Side-chain swaps in a minibinder against a COX assembly protein

The surface this binder covered was mostly helical, with leucine, valine and alanine side chains lying among polar and charged ones, and it ran out into a short C-terminal tail. It belonged to a mitochondrial COX assembly protein from the indigoferoid/millettioid clade, and the sequence used may be just one domain. Every structure and binding outcome here came from computation, with nothing measured at the bench.

Target sequence: MRREDTCERVEKALRECHQRVPPGPSRNSACRHLNQALAMCLVSLACPEESEAVRTLCSTAGTALKRHQCQQAQLSLSRCLSSHQTIP

Starting binder, 91 residues: MSKKARKIIKRVFRRGFINWYLLMQALELGDLEKIIEAAKEGIKFFKEAYKRLKKVADEDDEEAKQVLELIKEEIENLKKLKKKAKKKLKQ

Co-folded model of the target and the binder:
Amino acid sequence: MRREDTCERVEKALRECHQRVPPGPSRNSACRHLNQALAMCLVSLACPEESEAVRTLCSTAGTALKRHQCQQAQLSLSRCLSSHQTIP
Amino acid sequence: MSKKARKIIKRVFRRGFINWYLLMQALELGDLEKIIEAAKEGIKFFKEAYKRLKKVADEDDEEAKQVLELIKEEIENLKKLKKKAKKKLKQ
């Protein structure tokens, strides 16, 4: 419930950004950080454990083991996200 | 794993997150036409990525093989999602 409220705050901020910036290519650049924040918020709601693993394991360049763990986390997150893509 | 393969794999995961994000926004708003559009664009991207990765990946690169299988799974998921969205749009 609190995480849902956080995503709503980011969504509201994105709408306000779109109101300040005229439609066009510059809007995508000016509001880019809010688009990214909303995407990450929704990913974290749908797949919290998997998204945390990607965040921690993929944040730095590393050894071959670290790169393997990052890819395994990315595979797991991608499959979790696909399981949430349903039309009732 | 080659440098080219790693670059393609990075793009696959990045596009996957963006595509999921667009689809979930469209689902939340009930915008079936946006779901169909995002699915079409995703299928086009992942089919091309599959070809490029298969061409540059070594046959014994198990990590690249896992990504190739993920791409096939995602294409099928997007096809199913597009079909369902088109069916609902006509209702």

Each step was made on the running best and compared with it. I label the target's residues as such; all others are the binder's.

1. The first step paired Q66K with K84G, both in helix 3. Q66 had hydrogen-bonded to target Q72 and rested against target L75, while K84 lay against target I87. By prediction, this variant should bind less tightly than the starting design. It could not be placed reliably on the target. Glycine removes a side chain and tends to loosen a helix, but either swap could have been responsible.

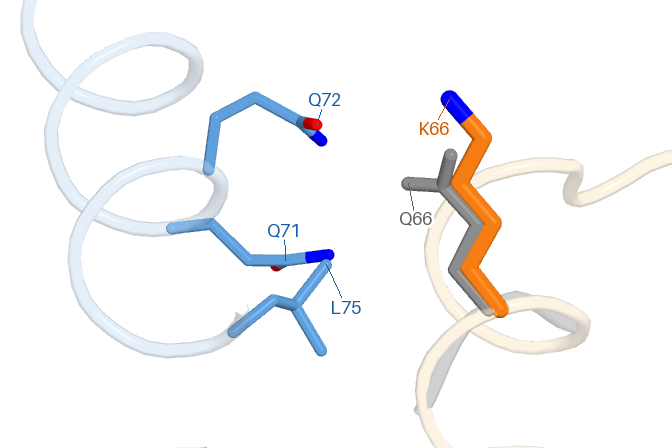
Q66K laid onto the earlier pose, with the old side chain gray, the new one orange, and target Q71, Q72 and L75 blue. The close-ups each come from a single predicted structure, whose polar contacts are dashed; the text counts only contacts that most of the models share.

2. E74A and K88R also changed helix 3. E74 had hydrogen-bonded to target S82, and K88 had touched target I87 and bonded to the backbone of target P88. Here's my read on the prediction: probably a loss in affinity. No dependable complex emerged. Alanine cannot make glutamate's hydrogen bond, which may have mattered, though neither swap was tested alone.

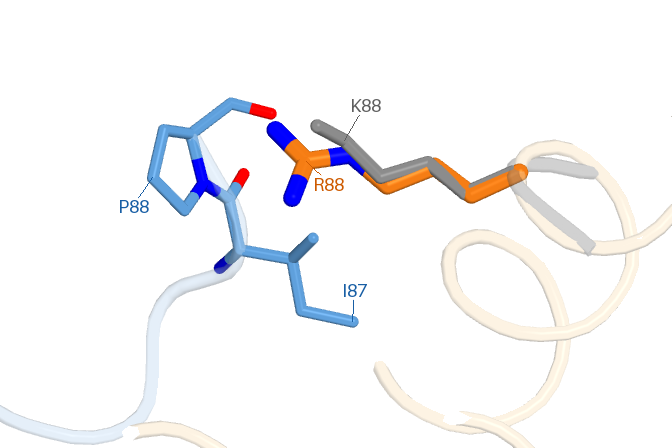
K88R laid onto the earlier pose, beside target I87 and P88.

3. Next came Q25R in helix 1 and N77H in helix 3. Q25 had no consistent partner, and N77 hydrogen-bonded to target Q85. What happened to predicted binding was that it went up sharply, and both swaps were carried forward. H77 kept the hydrogen bond and lay against target S82 and Q85, while R25 only grazed target E11. W20, L23 and L27 also gained contacts with target Q85, suggesting a snugger fit around the start of the tail.

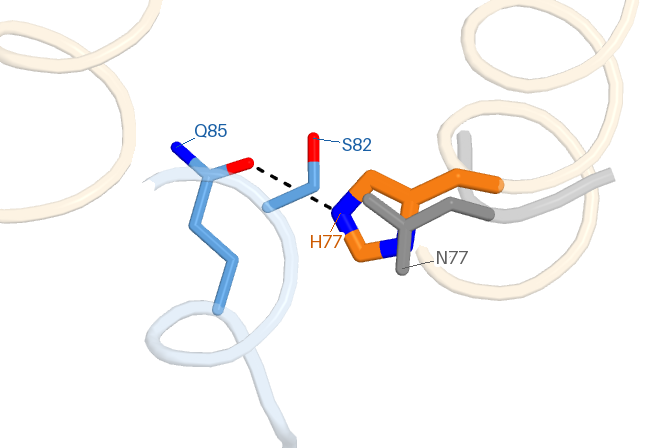
N77H with target S82 and Q85.

4. E73L and L81R, in helix 3, replaced a salt bridge to target R79 and a leucine lying against target Q85 and I87. This variant was expected to bind far less tightly than the running best. Its position on the target was uncertain. Losing the charge pair, or putting a charge beside the tail's isoleucine, could each have been costly.

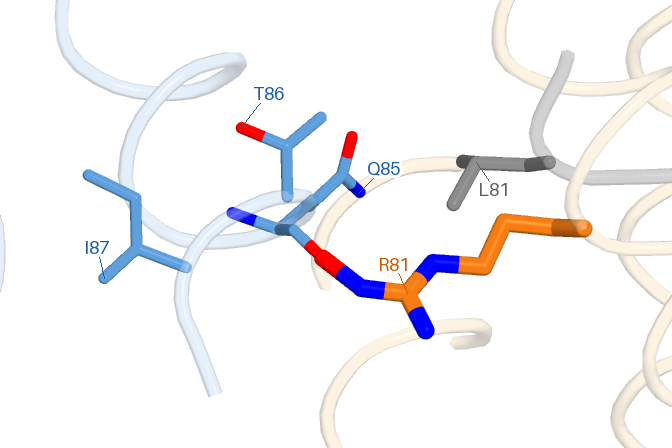
L81R with target Q85, T86 and I87.

5. E73D alone shortened the salt-bridge partner of target R79 by one carbon. My read on the computed result: probably a large loss in affinity. There was no trustworthy placement to inspect. Since aspartate kept the charge, I suspect the bridge needed glutamate's reach as well, which would also fit the leucine variant.

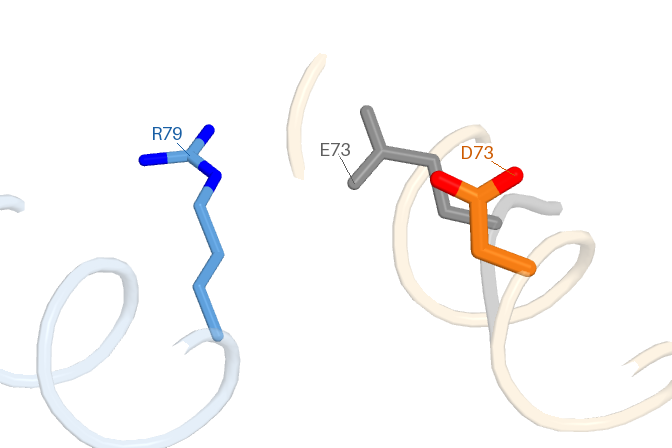
E73D with target R79.

6. F17P changed a helix 1 residue that, in the running best, touched target M40 and V43. Predicted binding stayed about where it was, and F17 was retained. Proline kept only the contact with target M40. A smaller side chain that usually strains helices might have cost something, and the contacts did not explain the tolerance.

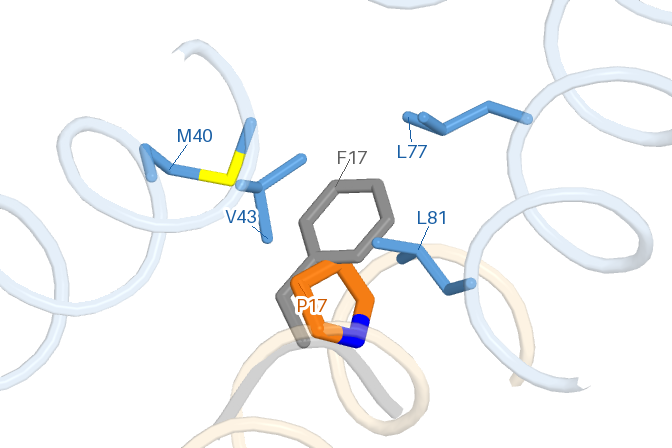
F17P with target M40, V43, L77 and L81.

7. L27I moved the branch point of a helix 1 side chain resting on target Q85 and I87. Going by the model, the L27I variant should bind far more tightly, and it became the running best. Isoleucine touched the same residues, while F17 lost contact with target M40. Its shape may have suited the tail better, but the contacts alone did not account for the gain.

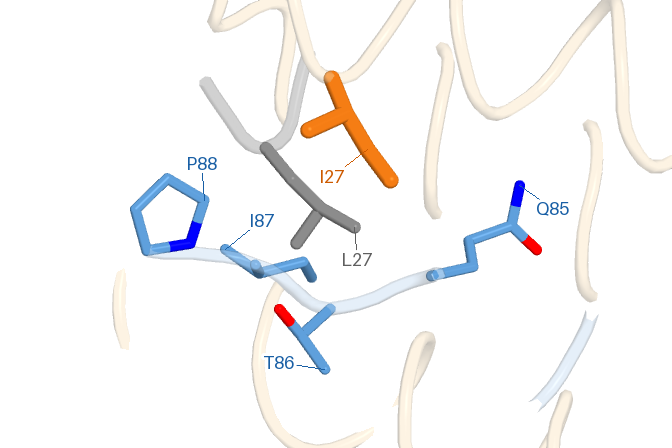
L27I with target Q85, T86, I87 and P88.

8. Q66W came with H77T. Q66 had engaged target Q72 and L75, and H77 target S82 and Q85. My read on this pair was a probable steep drop in predicted affinity. The model settled on no clear binding position. Tryptophan may have been too bulky, or threonine too short to stand in for the histidine ring.

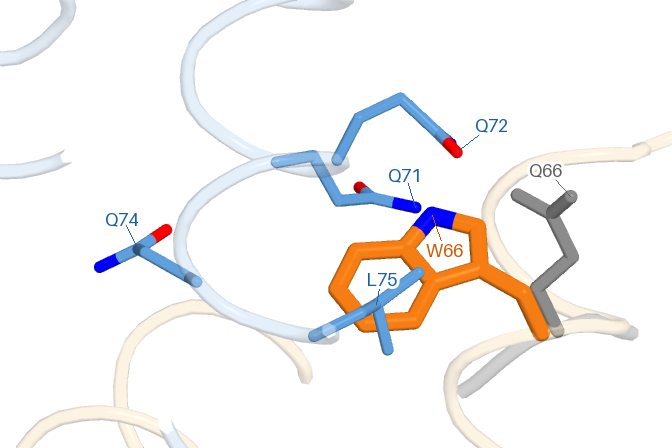
Q66W laid onto the earlier pose, near target Q71, Q72, Q74 and L75.

9. L70V trimmed a helix 3 leucine nestled against target L75, S78 and R79. What happened to modelled binding was that it fell a long way. Valine reached only target L75, although F17 regained target M40. The shorter side chain probably left this patch underfilled despite being hydrophobic.

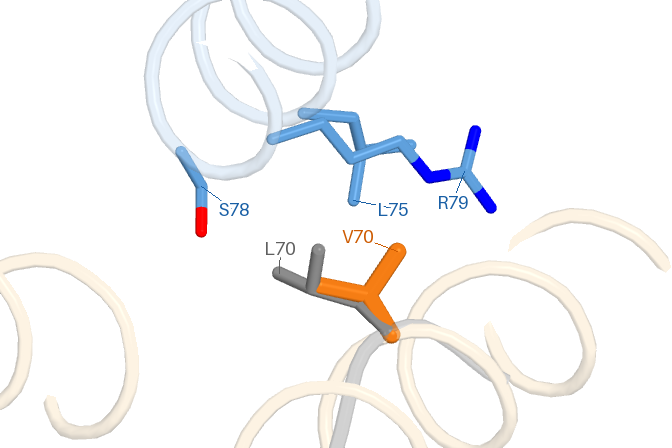
L70V with target L75, S78 and R79.

10. E63D and Q66Y sat a turn apart in helix 3. E63 had hydrogen-bonded to target H68 and, through its backbone, to target Q71; Q66 had met target Q72 and L75. The variant was predicted to bind far less tightly than the running best. With no reliable complex, I can only guess that aspartate fell short or tyrosine crowded the site.

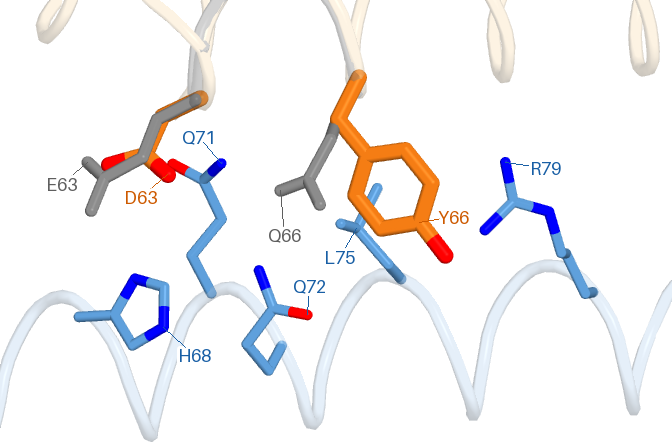
Q66Y and E63D laid onto the earlier pose, near target H68, Q71, Q72, L75 and R79.

11. H77N restored the original asparagine where histidine had contacted target S82 and Q85. Here's my read on H77N: probably a loss in predicted affinity. Asparagine merely brushed target S82, and I27 lost target Q85 and I87, while F17 regained target M40. Because R25 stayed, this isolated a contribution from histidine, whose ring may have helped hold the tail against the binder.

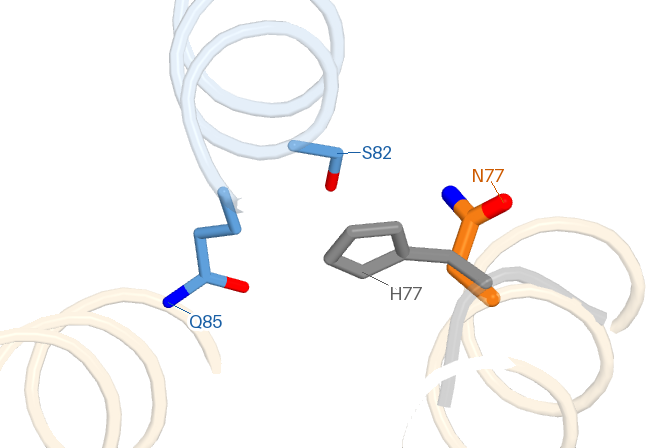
H77N with target S82 and Q85.

12. E28K reversed a helix 1 charge close to the likewise negative target E11, and L70E replaced the leucine against target L75, S78 and R79. Computed binding went down heavily. K28 found no steady partner. E70 kept target L75, hydrogen-bonded to target S78 and formed a salt bridge with target R79, while I27 lost target Q85. The new bonds may not have repaid the cost of partly burying a charge, though K28 could have shared the blame.

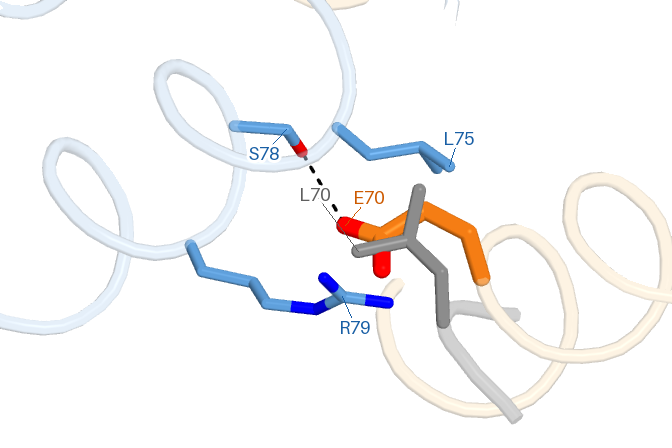
L70E with target L75, S78 and R79.

13. K34E reversed a charge in helix 2, at a position with no lasting target contact. The K34E variant should, by prediction, bind more tightly, and it became the running best. E34 made no steady contact either. Elsewhere, F17 gained target Q74 and S78, W20 traded target L42 and V43 for target S78, and F13 lost target Q71. Any benefit was presumably indirect, perhaps through the binder's charge balance.

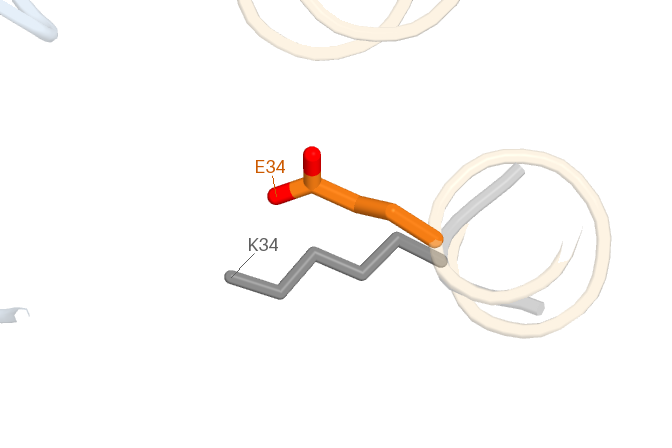
K34E, with the old binder laid onto the new pose and no target residue close enough to draw.

14. L23T put a small polar residue in helix 1 where leucine had leaned on target Q85. My read on the model: probably a large loss in affinity. Threonine still touched target Q85, but the step 13 contact changes at F13, F17 and W20 were reversed. Leucine's bulk or stronger helix preference may have supported the neighbouring side chains.

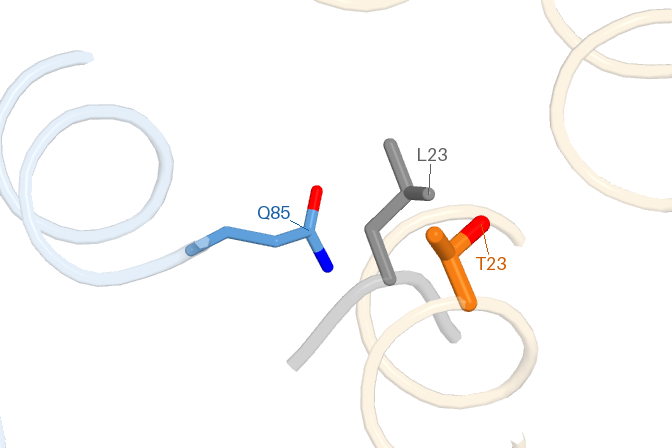
L23T with target Q85.

15. F17L removed the ring that by now lay against target Q74, L77, S78 and L81. What happened to predicted binding was that it went down. Leucine only skimmed target V43, L77 and L81, and W20 lost its hydrogen bond to target S82. Since proline had been tolerated earlier, the ring perhaps mattered only once it occupied this broader patch.

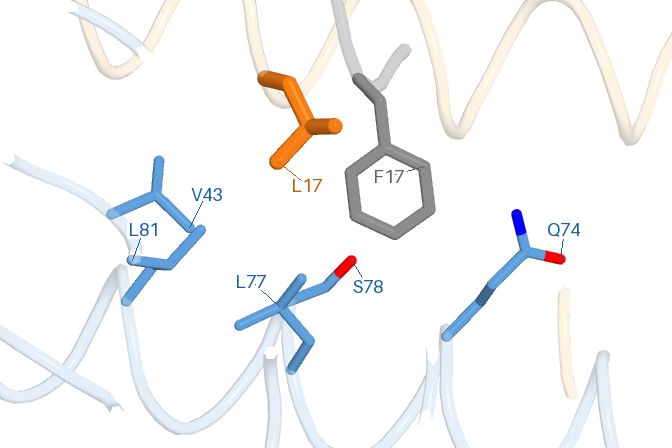
F17L with target V43, Q74, L77, S78 and L81.

16. L29M replaced a helix 1 leucine touching target E11, R15 and L38. This variant was expected to bind far less tightly than the running best. Methionine held no steady contact, and the step 13 changes were again undone. A flexible, unbranched chain apparently sat less well here than compact leucine.

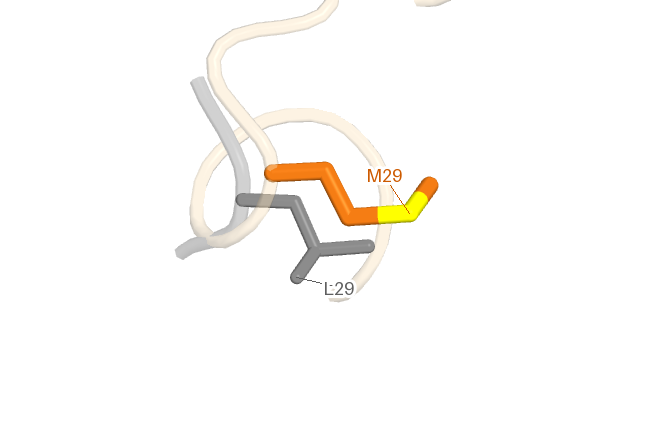
L29M, with the old binder laid onto the new pose and no target residue within drawing range.

17. I27M exchanged the isoleucine against target Q85 for a longer side chain. Here's my read on I27M: probably a major loss in computed affinity. Methionine made only glancing contact with target Q85, T86 and I87, and the step 13 changes reverted. With leucine also predicted to be weaker, isoleucine's stiff, beta-branched shape seemed to count for more than hydrophobicity alone.

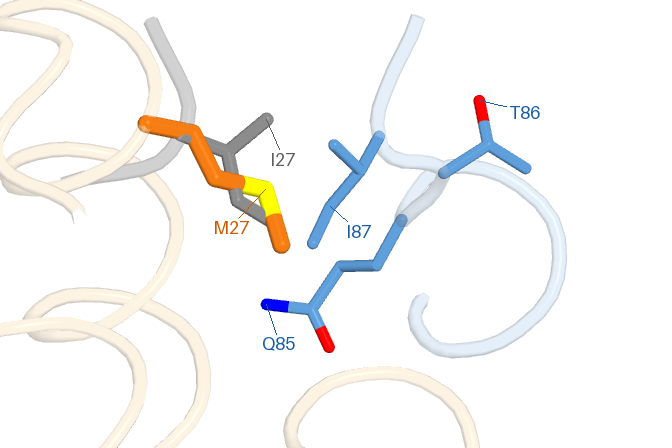
I27M near target Q85, T86 and I87, with the old binder laid onto the new pose.

18. F17R was paired with L70I. F17 had covered target Q74, L77, S78 and L81, and L70 target L75, S78 and R79. Predicted binding dropped steeply. I70 kept leucine's partners, whereas R17 touched target V43 and hydrogen-bonded to target Q74, and W20 lost its bond to target S82. A charge near that greasy patch was my first suspect, but the swaps were not separated.

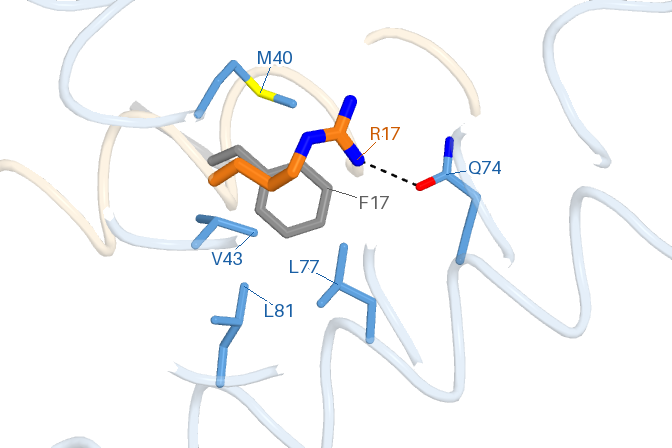
F17R near target M40, V43, Q74, L77 and L81, with the old binder laid onto the new pose.

The overall best was the step 13 design, carrying Q25R, L27I, K34E and N77H. Its interface was modelled with confidence, and it was predicted to bind far better than the start.

Final sequence: MSKKARKIIKRVFRRGFINWYLLMRAIELGDLEEIIEAAKEGIKFFKEAYKRLKKVADEDDEEAKQVLELIKEEIEHLKKLKKKAKKKLKQ

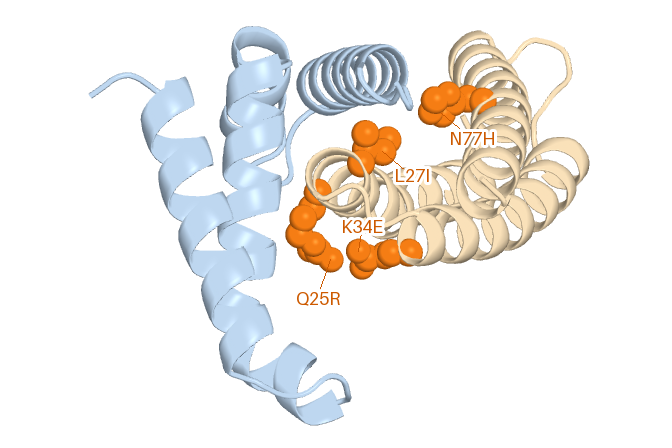
The whole final complex, with the target pale blue, the binder pale orange and the side chains that differ from the start as orange spheres.

The predictions favored close packing around target Q85 at the start of the tail, with leucine at binder position 23, isoleucine at 27 and histidine at 77. Along the target's helices, they favored leucine at 70 against target L75, S78 and R79, a full-length glutamate at 73 for target R79, and leucine at 29 against target E11, R15 and L38. Phenylalanine at 17 was preferred in the final setting, where it shared target L81 with the untested W20, Y21 and M24. Glutamate at 34 helped without a steady contact. R25 ended up against target N35, L38 and A39, though its own contribution was never isolated.

The predictions argued against shortening the side chains at 23, 70, 73 and 77, and against methionine at 27 or 29. Paired swaps also cautioned, less conclusively, against charges at 17, 70 and 81 and against disturbing the hydrogen bonds from E63, Q66 and E74.